# Nanobody edits on a beta-helix domain protein from Atribacteria

The target is a MannoseP isomerase/GMP-like beta-helix domain-containing protein from an Atribacteria bacterium; the sequence shown may be one domain of it. The binder is a nanobody, a single antibody domain that usually contacts its target through three loops, CDR1 to CDR3. Every structure and every outcome on this page is computed, and none has been measured in a laboratory.

Target sequence: MEKVSNRLVVKGDFSWDDIGSWTSMERIFPQDKDGNVVQGGHEGVDTKKCVIVNDEGLIVTIGLSDLVIVSSGDIKLIYPKKREGDLKKIIKSIANNEKYKKYL

Starting binder sequence: QVQLVESGGGLVQAGGSLRLSCAASGSGVRINIFGWYRQAPGKQRDFLAVIRKSGKTVYADSVKGRFTISRDNAKNTAYLQMNSLKVEDTAVYYCAAVAADPDGKLYWGQGTQVTVSS

In silico complex, binder last:
Amino acid sequence: MEKVSNRLVVKGDFSWDDIGSWTSMERIFPQDKDGNVVQGGHEGVDTKKCVIVNDEGLIVTIGLSDLVIVSSGDIKLIYPKKREGDLKKIIKSIANNEKYKKYL
Amino acid sequence: QVQLVESGGGLVQAGGSLRLSCAASGSGVRINIFGWYRQAPGKQRDFLAVIRKSGKTVYADSVKGRFTISRDNAKNTAYLQMNSLKVEDTAVYYCAAVAADPDGKLYWGQGTQVTVSS
């Protein structure tokens, strides 16, 4: 998807092509004082070493660490960073569920 | 290992444009995220933009509206189109990339000089 530099966040723009990429953001982005990488609206208490990507609204976290939290379009994806390798399993599960396969 | 080769830097008059390229090479290399940073004399290295495999981008406020990051996944290459350049954009511009290997190593290019004259 081509992006213009001043575009607004587009609702429903989640991409499974980014699987494996969210922990990469932690390595390339400046981290805040608590080691978080935050894109979009977020407020936290005792939140550390998280990657938070929010395309609309506000995510609030209390006492969480070492998570990837992605809210993009109709998808909310939350997992421990160390379990990023397991994302293929959930894709397979969603693909086999008639109710949810539309989210792929 | 991954090597990043930057090109496209140089001297340009204020108001002008430059396009930087960053080619990633290495056996079987795949890049999760490309990014661009810059470092002006006497200053810390500043974040400018990143682009994920999906093409989604994030920009620093200082360059939003003037700079556009893009990538060609088939060529393992990222680009930075810089428009409406100002003297304060003068800096060494660095390509960064995080590889798709299990360790997710961060790689840096050696930098390319951009000089904007008034």
């Amino acid at each position: 998807m081509e992006k213009v530099s001043n575009r607004l966040v587009v609702k429903g723009d989640f991409s499974w092509d980014d699987i494996g990429s969210w922990t990469s953001m932690e390595r390339i982005f400046p981290q805040d004082k608590d080691g978080n990488v935050v894109q979009g609206g977020h407020e936290g208490v005792d939140t550390k070493k998280c990657v938070i990507v929010n395309d609309e609204g506000l995510i609030v976290t209390i006492g969480l660490s070492d998570l990837v939290i992605v809210s993009s379009g109709d998808i909310k994806l939350i997992y421990p960073k160390k379990r990023e390798g397991d994302l293929k399993k959930i894709i397979k599960s969603i693909a086999n569920n008639e109710k949810y396969k539309k989210y792929l | 290992q991954v090597q990043l080769v930057e090109s496209g830097g140089g001297l340009v008059q204020a108001g002008g444009s430059l396009r930087l390229s960053c080619a990633a090479s290495g056996s079987g290399v795949r890049i999760n995220i490309f990014g661009w940073y810059r470092q002006a004399p006497g200053k810390q290295r500043d974040f400018l933009a990143v682009i994920r495999k999906s093409g989604k981008t994030v920009y620093a406020d200082s360059v939003k509206g003037r700079f556009t990051i893009s990538r060609d996944n088939a060529k393992n290459t990222a680009y930075l189109q810089m428009n409406s350049l100002k003297v304060e954009d003068t800096a060494v511009y660095y390509c960064a990339a995080v590889a798709a290997d299990p360790d997710g190593k961060l790689y840096w290019g050696q930098g390319t000089q951009v000089t904007v004259s008034s």

Residue numbers simply count along each chain as shown, not by an antibody numbering scheme.

The site on the target mixes two kinds of surface. One is polar and acidic, with Asp13, Asp18, Ser21 and Ser24. The other is mostly greasy, with Met25, Ile28, Phe29 and Pro30, and has Arg27 and Gln39 close by.

In the starting model, the binder's CDR1 places Asn32 by Gly20, Ser21 and Ser24, and Ile33 against Ser24, Met25 and Ile28. In CDR2, Arg52 and Lys56 form salt bridges with Asp18 and Asp13, Ser54 hydrogen-bonds to Asp18, and Val50 and Val58 lie against Phe29. In CDR3, Ala96 and Leu106 cover Ile28, Val98 touches Ser24 and Arg27, and the backbone of Gly104 hydrogen-bonds to Arg27. The framework residues Tyr37 and Phe47 add contacts with Ile28, Phe29 and Pro30.

Each mutant below is compared with the incumbent, the best design so far. An edit is carried forward only when its mutant becomes the new incumbent.

## 1. N32L

According to the prediction, N32L makes the binder worse at holding the target, so the starting design remains the incumbent. Asn32, in CDR1, hydrogen-bonds to the backbone of target Gly20 and to Ser24, and rests on Ser21. Leu32 keeps only marginal contact with all three. A likely reason is that leucine's side chain cannot hydrogen-bond, which suits this polar patch poorly.

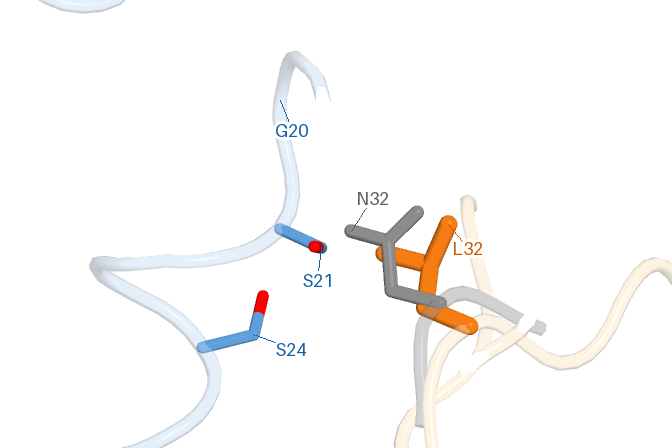
N32L, with the old side chain in gray, the new one in orange and target residues Gly20, Ser21 and Ser24 in blue. These views use one predicted model apiece and draw its polar contacts as dashes; the text goes by what most predictions agree on, which may be fewer bonds.

## 2. G35A and G104P

In the G35A and G104P variant, the predicted bond with the target is about as strong as in the incumbent, which stays in place. Ala35, at the end of CDR1, gains a contact with target Ile28 that Gly35 hardly makes. In CDR3, Pro104 keeps the backbone hydrogen bond to Arg27. Elsewhere Phe47 gains contact with Ile28 while Leu106 loses it, so the changes may roughly cancel.

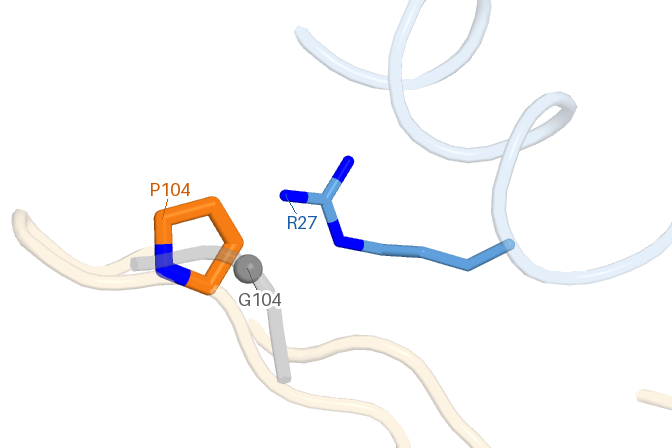
G104P beside target residue Arg27.

## 3. N32L and V58F

In simulations of the complex, the mutant carrying N32L and V58F is predicted to bind more favorably than the incumbent. It becomes the new incumbent, and both edits are carried forward. Leu32 again gives up Asn32's hydrogen bonds. Phe58, in CDR2, covers the same target residues as Val58, Phe29 and Gln39, but with a larger aromatic side chain. Arg52 gains a hydrogen bond to Gln39, while Lys56 loses its contact with Asp13. Since N32L alone is predicted to be worse, the gain seems to depend on V58F, perhaps through fuller cover of Phe29, though V58F is not tested by itself.

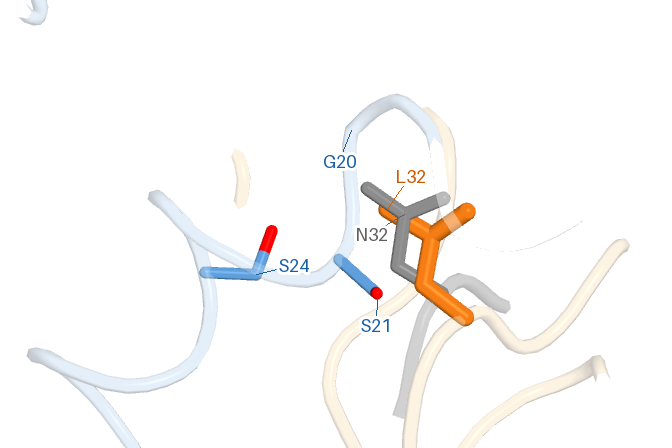
N32L near target residues Gly20, Ser21 and Ser24.

## 4. K53N and K56H

According to the prediction, K53N and K56H together make the binder worse at holding the target, and the incumbent stands. Both positions are in CDR2. Lys56 now forms a salt bridge with target Asp55, whereas His56 has only a glancing contact with Gly12. Position 53 stays at the edge of Asp17 and Asp18 with either residue. The probable cost is positive charge beside an acidic surface, since histidine is mostly neutral at physiological pH and asparagine is uncharged.

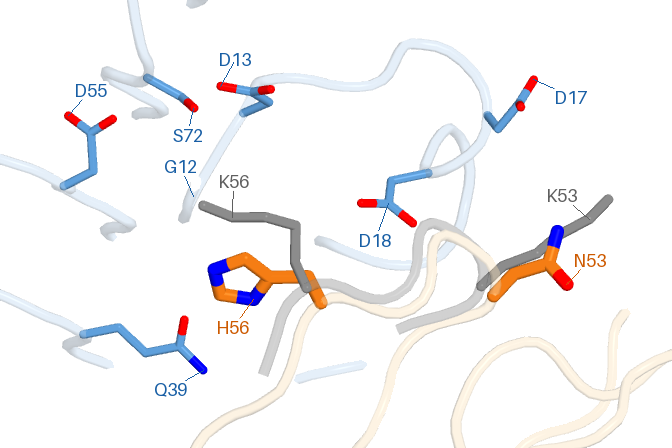
K53N and K56H among target residues Gly12, Asp13, Asp17, Asp18, Gln39, Asp55 and Ser72.

## 5. V98M and L106E

In the V98M and L106E variant, the bond with the target is predicted to be weaker than in the incumbent, which is kept. Both edits are in CDR3. Met98 keeps Ser24 and Ile28 but loses Arg27. Leu106 lies against Arg27 and Ile28; Glu106 gains a salt bridge with Arg27 and gives up Ile28. Val50 also loses Ile28. Perhaps the new charge pair does not repay the lost greasy contact, but the two edits cannot be separated here.

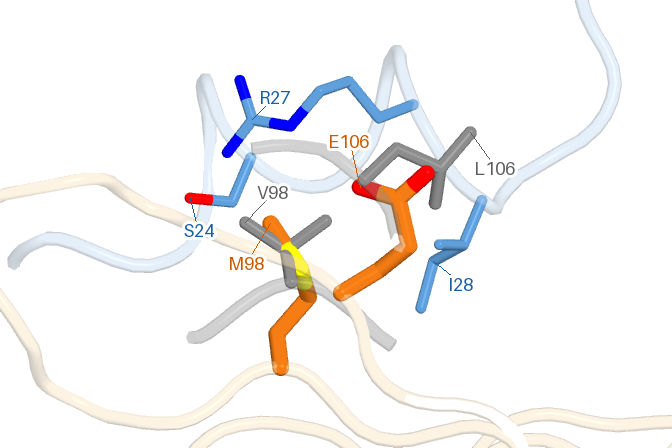
V98M and L106E near target residues Ser24, Arg27 and Ile28.

## 6. I33F and F58N

In simulations of the complex, the mutant with I33F and F58N is predicted to bind far less favorably than the incumbent, and neither edit is kept. Phe33, in CDR1, holds all of Ile33's contacts and adds Phe29. Asn58, in CDR2, still touches Phe29 and hydrogen-bonds to Gln39 where Phe58 rests on it. Ser54 also loses its backbone hydrogen bond to Asp18. One plausible factor is the small polar asparagine replacing an aromatic ring against Phe29, although the pair does not show which edit matters more.

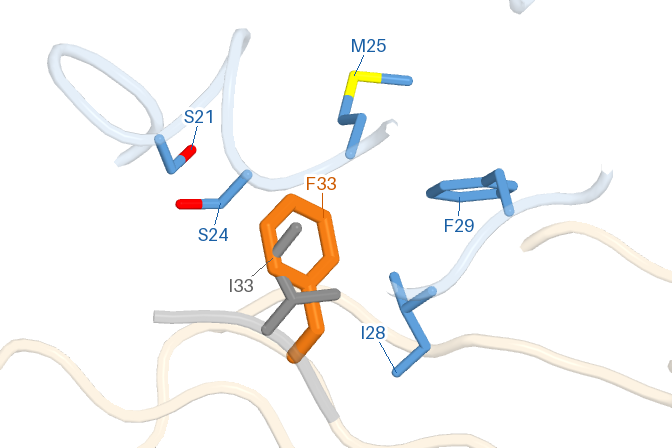
I33F near target residues Ser21, Ser24, Met25, Ile28 and Phe29.

## 7. I33V and S54T

According to the prediction, I33V combined with S54T makes the binder worse at holding the target, so the incumbent is unchanged. Val33 is shorter than Ile33 and loses Ser24 while keeping Ser21, Met25 and Ile28. In CDR2, Ser54 bonds to Asp18 through both its backbone and its side chain. Thr54 gains contact with Asp17 and Asp18 but loses the backbone bond. Either loss could contribute.

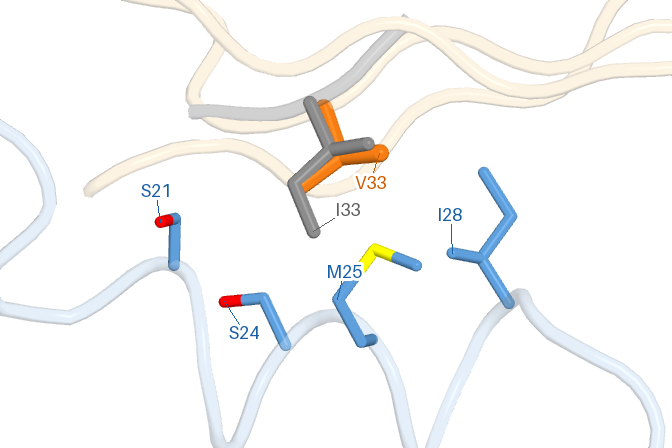
I33V near target residues Ser21, Ser24, Met25 and Ile28.

## 8. R52S

In the R52S variant, the predicted bond with the target is weaker than in the incumbent, which holds its place. Arg52, in CDR2, touches Asp18 and Ser21, forms a salt bridge with Asp18 and hydrogen-bonds to Gln39. Ser52 retains just a hydrogen bond to Asp18. Phe58 picks up Met25 and Val53, evidently without making up the difference. The likely problem is size, as serine is too small to cover the surface that arginine covers.

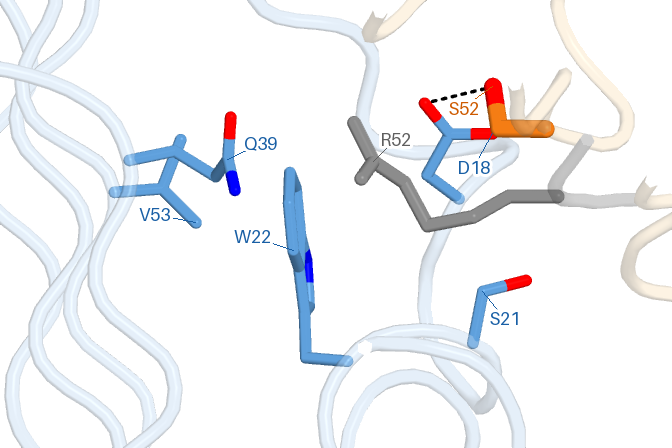
R52S near target residues Asp18, Ser21, Trp22, Gln39 and Val53.

## 9. F58W and A97L

In simulations of the complex, the F58W and A97L mutant is predicted to bind less favorably than the incumbent, and both edits are dropped. Trp58 rests on Phe29 and Gln39 just as Phe58 does. Leu97, in CDR3, only grazes Ile28, as Ala97 does, and Tyr37 even gains contact with Ile28. The contacts do not explain the loss.

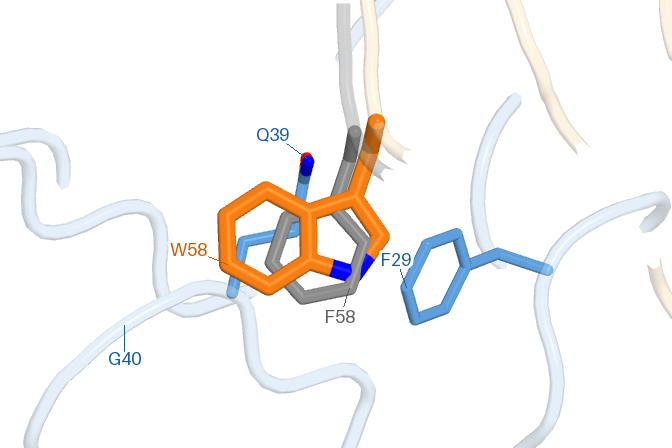
F58W near target residues Phe29, Gln39 and Gly40.

## 10. G104Q and L106K

According to the prediction, G104Q and L106K make the binder worse at holding the target, and the incumbent remains. On paper this CDR3 pair adds contacts. Gln104 keeps the backbone bond to Arg27, touches that residue and hydrogen-bonds to Ser24. Lys106 still covers Arg27 and Ile28 and bonds to the backbone of Arg27. A possible reason for the loss is that lysine brings a positive charge up to the positively charged Arg27.

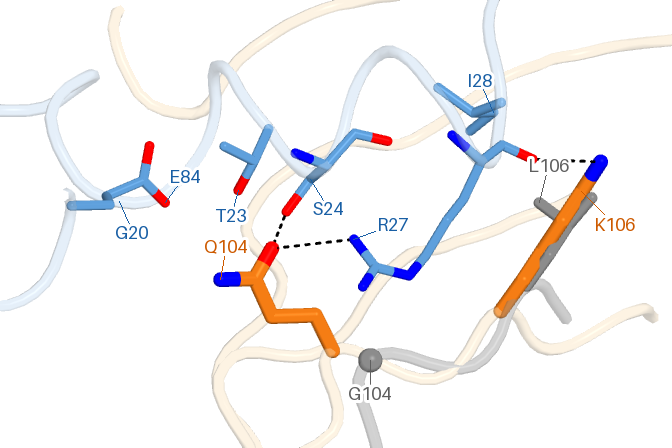
G104Q and L106K among target residues Gly20, Thr23, Ser24, Arg27, Ile28 and Glu84.

## 11. S54N

In the S54N variant, the bond with the target is predicted to be far weaker than in the incumbent, which stays. Ser54's two kinds of hydrogen bond to Asp18 both disappear, and Asn54 bonds to Asp13 instead. The whole binder shifts on the target. Ile33 leaves Ser21 and Ser24 for Phe29, and Phe47 lets go of Phe29. As this is a single edit, the drop belongs to it. Asparagine is larger than serine and may not fit where serine meets Asp18.

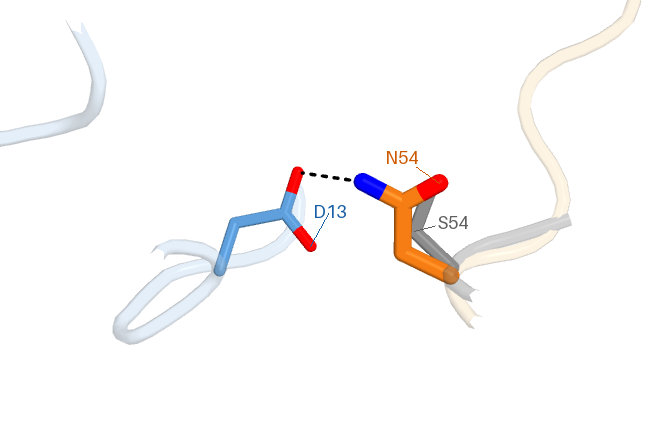
S54N near target residue Asp13, with the old binder laid onto the new pose.

## 12. R52Y

In simulations of the complex, the R52Y mutant is predicted to bind far less favorably than the incumbent, and arginine stays at position 52. Tyr52 keeps contact with Asp18 and the hydrogen bond to Gln39, and it gains Met25. It loses Ser21 and the salt bridge with Asp18. These modest differences do not account for so large a drop.

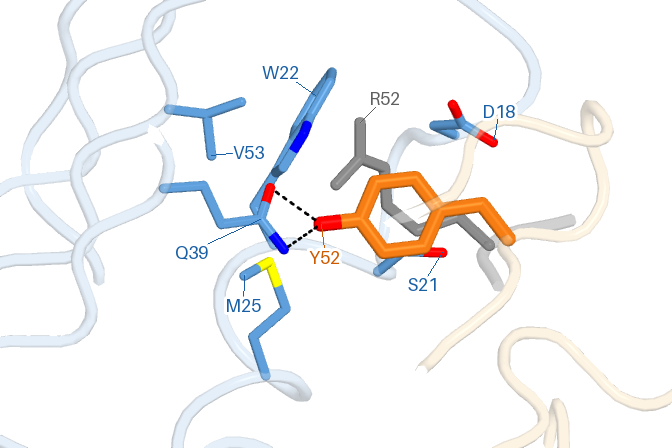
R52Y near target residues Asp18, Ser21, Trp22, Met25, Gln39 and Val53.

## 13. R52L

According to the prediction, R52L makes the binder better at holding the target. The mutant becomes the new incumbent, and Leu52 is carried forward. The edit gives up Arg52's salt bridge with Asp18, its hydrogen bond to Gln39 and its contact with Ser21. In return, Leu52 settles against Trp22 while still touching Asp18. Around it, Lys56 also reaches Trp22, and Val50 and Phe58 both gain Met25. Leucine's nonpolar side chain probably suits the aromatic Trp22.

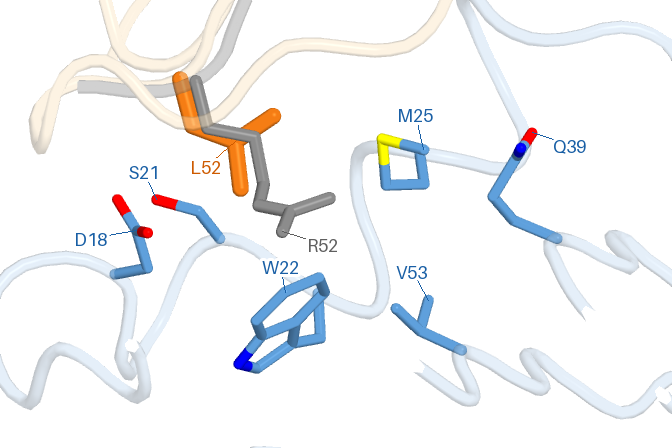
R52L near target residues Asp18, Ser21, Trp22, Met25, Gln39 and Val53.

## 14. K53R and K56E

In the K53R and K56E variant, the predicted bond with the target is far weaker than in the incumbent, which is retained. Lys53 hydrogen-bonds to the backbone of Asp17, and its own backbone bonds to Asp18; Arg53 keeps neither bond. Lys56 touches Trp22 and pairs with Asp55, but Glu56 sits near Asp18 with the same negative charge. That repulsion is a likely contributor, though the share due to K53R is unknown.

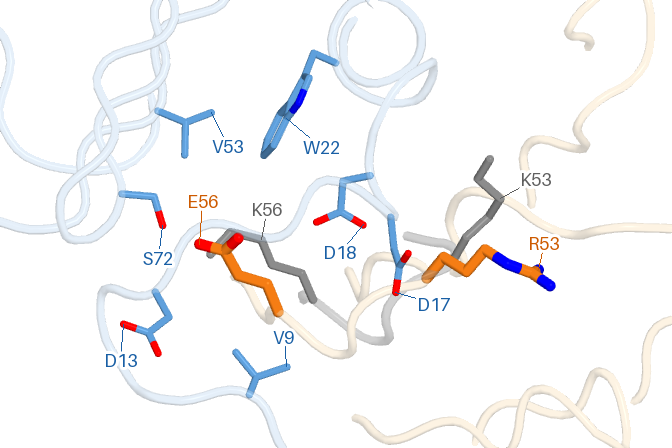
K53R and K56E among target residues Val9, Asp13, Asp17, Asp18, Trp22, Val53 and Ser72.

## 15. K105Q

In simulations of the complex, the K105Q mutant is predicted to bind about as favorably as the incumbent, which is left as it is. Neither Lys105 nor Gln105, in CDR3, has a lasting contact with the target. That probably explains why losing the charge matters so little.

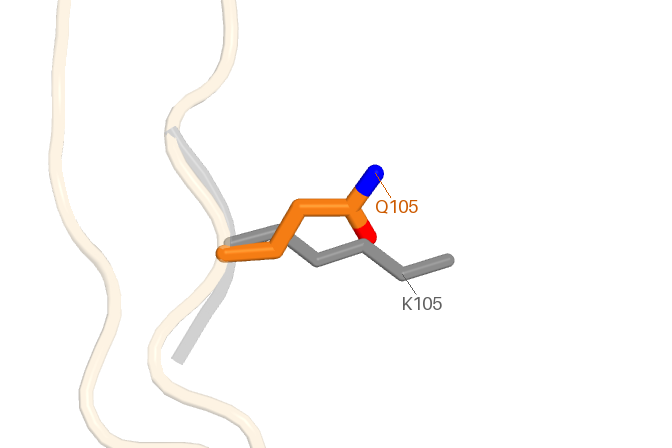
K105Q, with no target residue close enough to be drawn.

## 16. S54P and F58L

According to the prediction, S54P and F58L together make the binder far worse at holding the target, and the incumbent stays. Pro54 loses every contact with Asp18; its side chain cannot hydrogen-bond. Leu58 holds Phe29 and Gln39 and adds Pro30, but loses Met25 and Val53. The binder shifts, Phe47 leaves Phe29, and Leu52 leaves Trp22. The lost bonds to Asp18 may well matter, but the two edits are not tested apart.

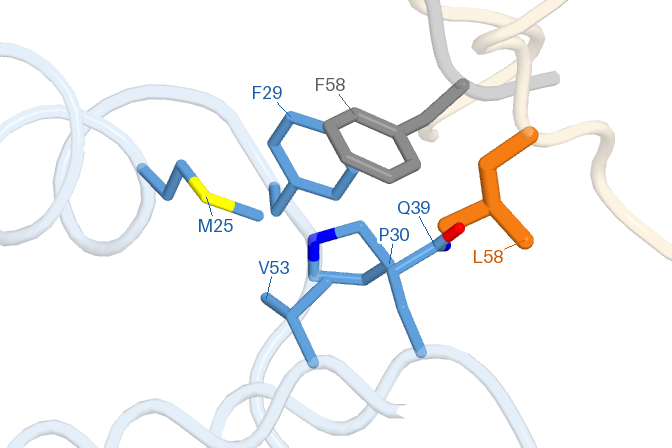
F58L near target residues Met25, Phe29, Pro30, Gln39 and Val53.

## 17. L52Y and A96V

In the L52Y and A96V variant, the bond with the target is predicted to be far weaker than in the incumbent, so both edits are left out. Tyr52 moves off Asp18 and Trp22 and onto Met25 and Phe29. Val96, in CDR3, keeps Ala96's contact with Ile28. Lys56 also loses Trp22, Val50 loses Met25, and Ile33 loses Ser24. The lost cover of Trp22 is a reasonable suspect, although A96V may contribute.

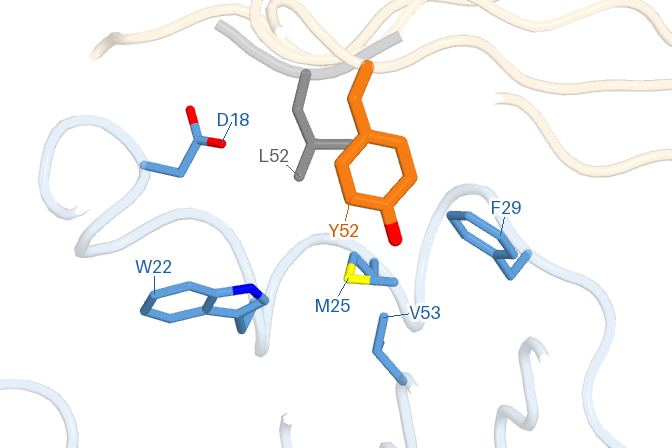
L52Y near target residues Asp18, Trp22, Met25, Phe29 and Val53.

## 18. V50A and K105Q

In simulations of the complex, the V50A and K105Q mutant is predicted to bind more favorably than the incumbent. It takes over as the incumbent, with both edits carried forward. K105Q alone is predicted to change little on this same background, so the gain points to V50A. Yet Ala50, in CDR2, touches only Phe29, where Val50 also reaches Met25 and Ile28. Lys56 gains a hydrogen bond to Ser72 but loses Trp22, and Val98 loses Ser24. The contacts alone do not explain the improvement.

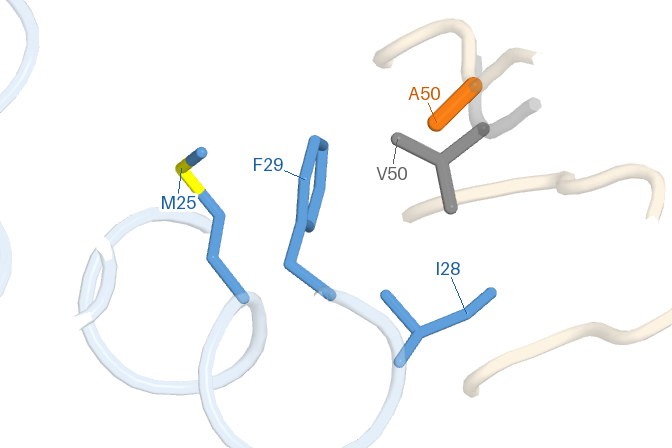
V50A near target residues Met25, Ile28 and Phe29.

## 19. L32H

According to the prediction, L32H makes the binder no better or worse at holding the target, and the incumbent keeps Leu32. His32 rests on Gly20 and Ser21, which Leu32 only skims, and Ile33 gains Phe29. Against that, Lys53 loses its hydrogen bond to the backbone of Asp17. These changes may offset one another.

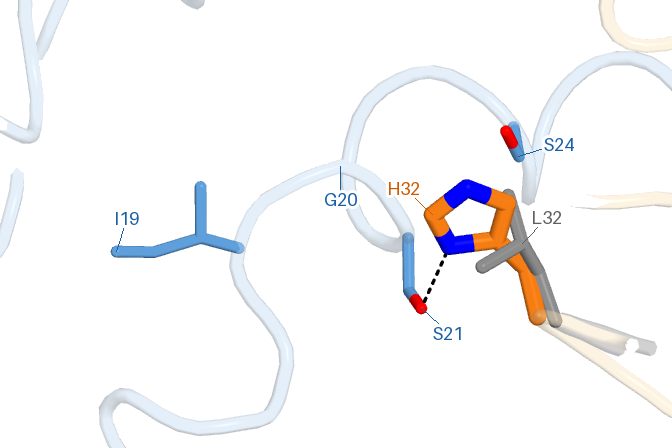
L32H near target residues Ile19, Gly20, Ser21 and Ser24.

## The best design

The overall best is the mutant from section 18. It carries N32L, V50A, R52L, V58F and K105Q, and is predicted to bind far better than the starting design. The modelled interface is a confident one, but whether the protein really binds is unknown.

Final binder sequence: QVQLVESGGGLVQAGGSLRLSCAASGSGVRILIFGWYRQAPGKQRDFLAAILKSGKTFYADSVKGRFTISRDNAKNTAYLQMNSLKVEDTAVYYCAAVAADPDGQLYWGQGTQVTVSS

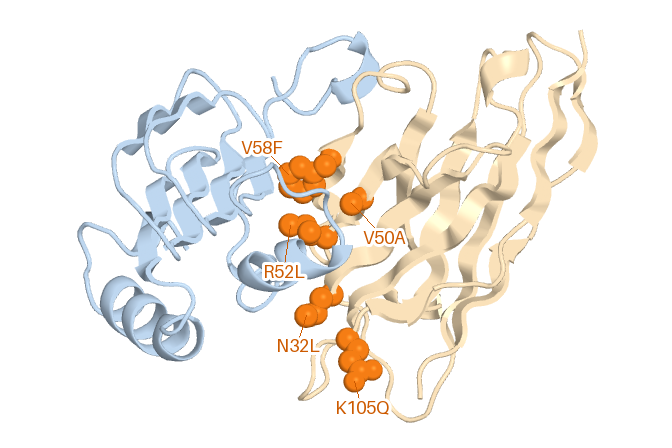
The whole final complex, with the target in pale blue, the binder in pale orange and the side chains that differ from the start as orange spheres.

## What this target wants from a binder

The predictions favor a CDR2 that combines greasy, polar and positively charged residues. Position 52 favors leucine, which rests on Trp22 and Asp18. Serine and tyrosine both do worse there, so neither a very small side chain nor simply a large one will do. Position 54 favors serine, bonded to Asp18. Asparagine alone is strongly unfavorable, and threonine and proline also lose, though each comes with a second edit.

Position 58 favors phenylalanine, set against Met25, Phe29, Gln39 and Val53. Asparagine, tryptophan and leucine all lose there, always in pairs. Position 50 appears to favor a small alanine, for reasons the contacts leave open. Position 56 favors lysine, which pairs with Asp55 and bonds to Ser72. The predictions advise against removing or reversing its charge near the target's acidic residues, although both tests also change Lys53.

Outside CDR2, the greasy contacts around Ile28 look worth keeping. Isoleucine at 33 and leucine at 106 outlast every replacement tried, again only in paired edits, and charge at 106 looks unpromising. Tyr37 and Phe47 support the same region but are never changed, so their importance is untested. The backbone bond from position 104 to Arg27 survives a change to proline at no predicted cost.

Two positions look more forgiving. Position 105 has no lasting contact with the target and tolerates glutamine. Position 32 depends on its surroundings: losing asparagine is predicted to hurt the starting design, yet leucine and histidine come out even in the final one. Contact counting is an unreliable guide here, because some mutants gain contacts and still lose, while V50A gives contacts up and seems to help.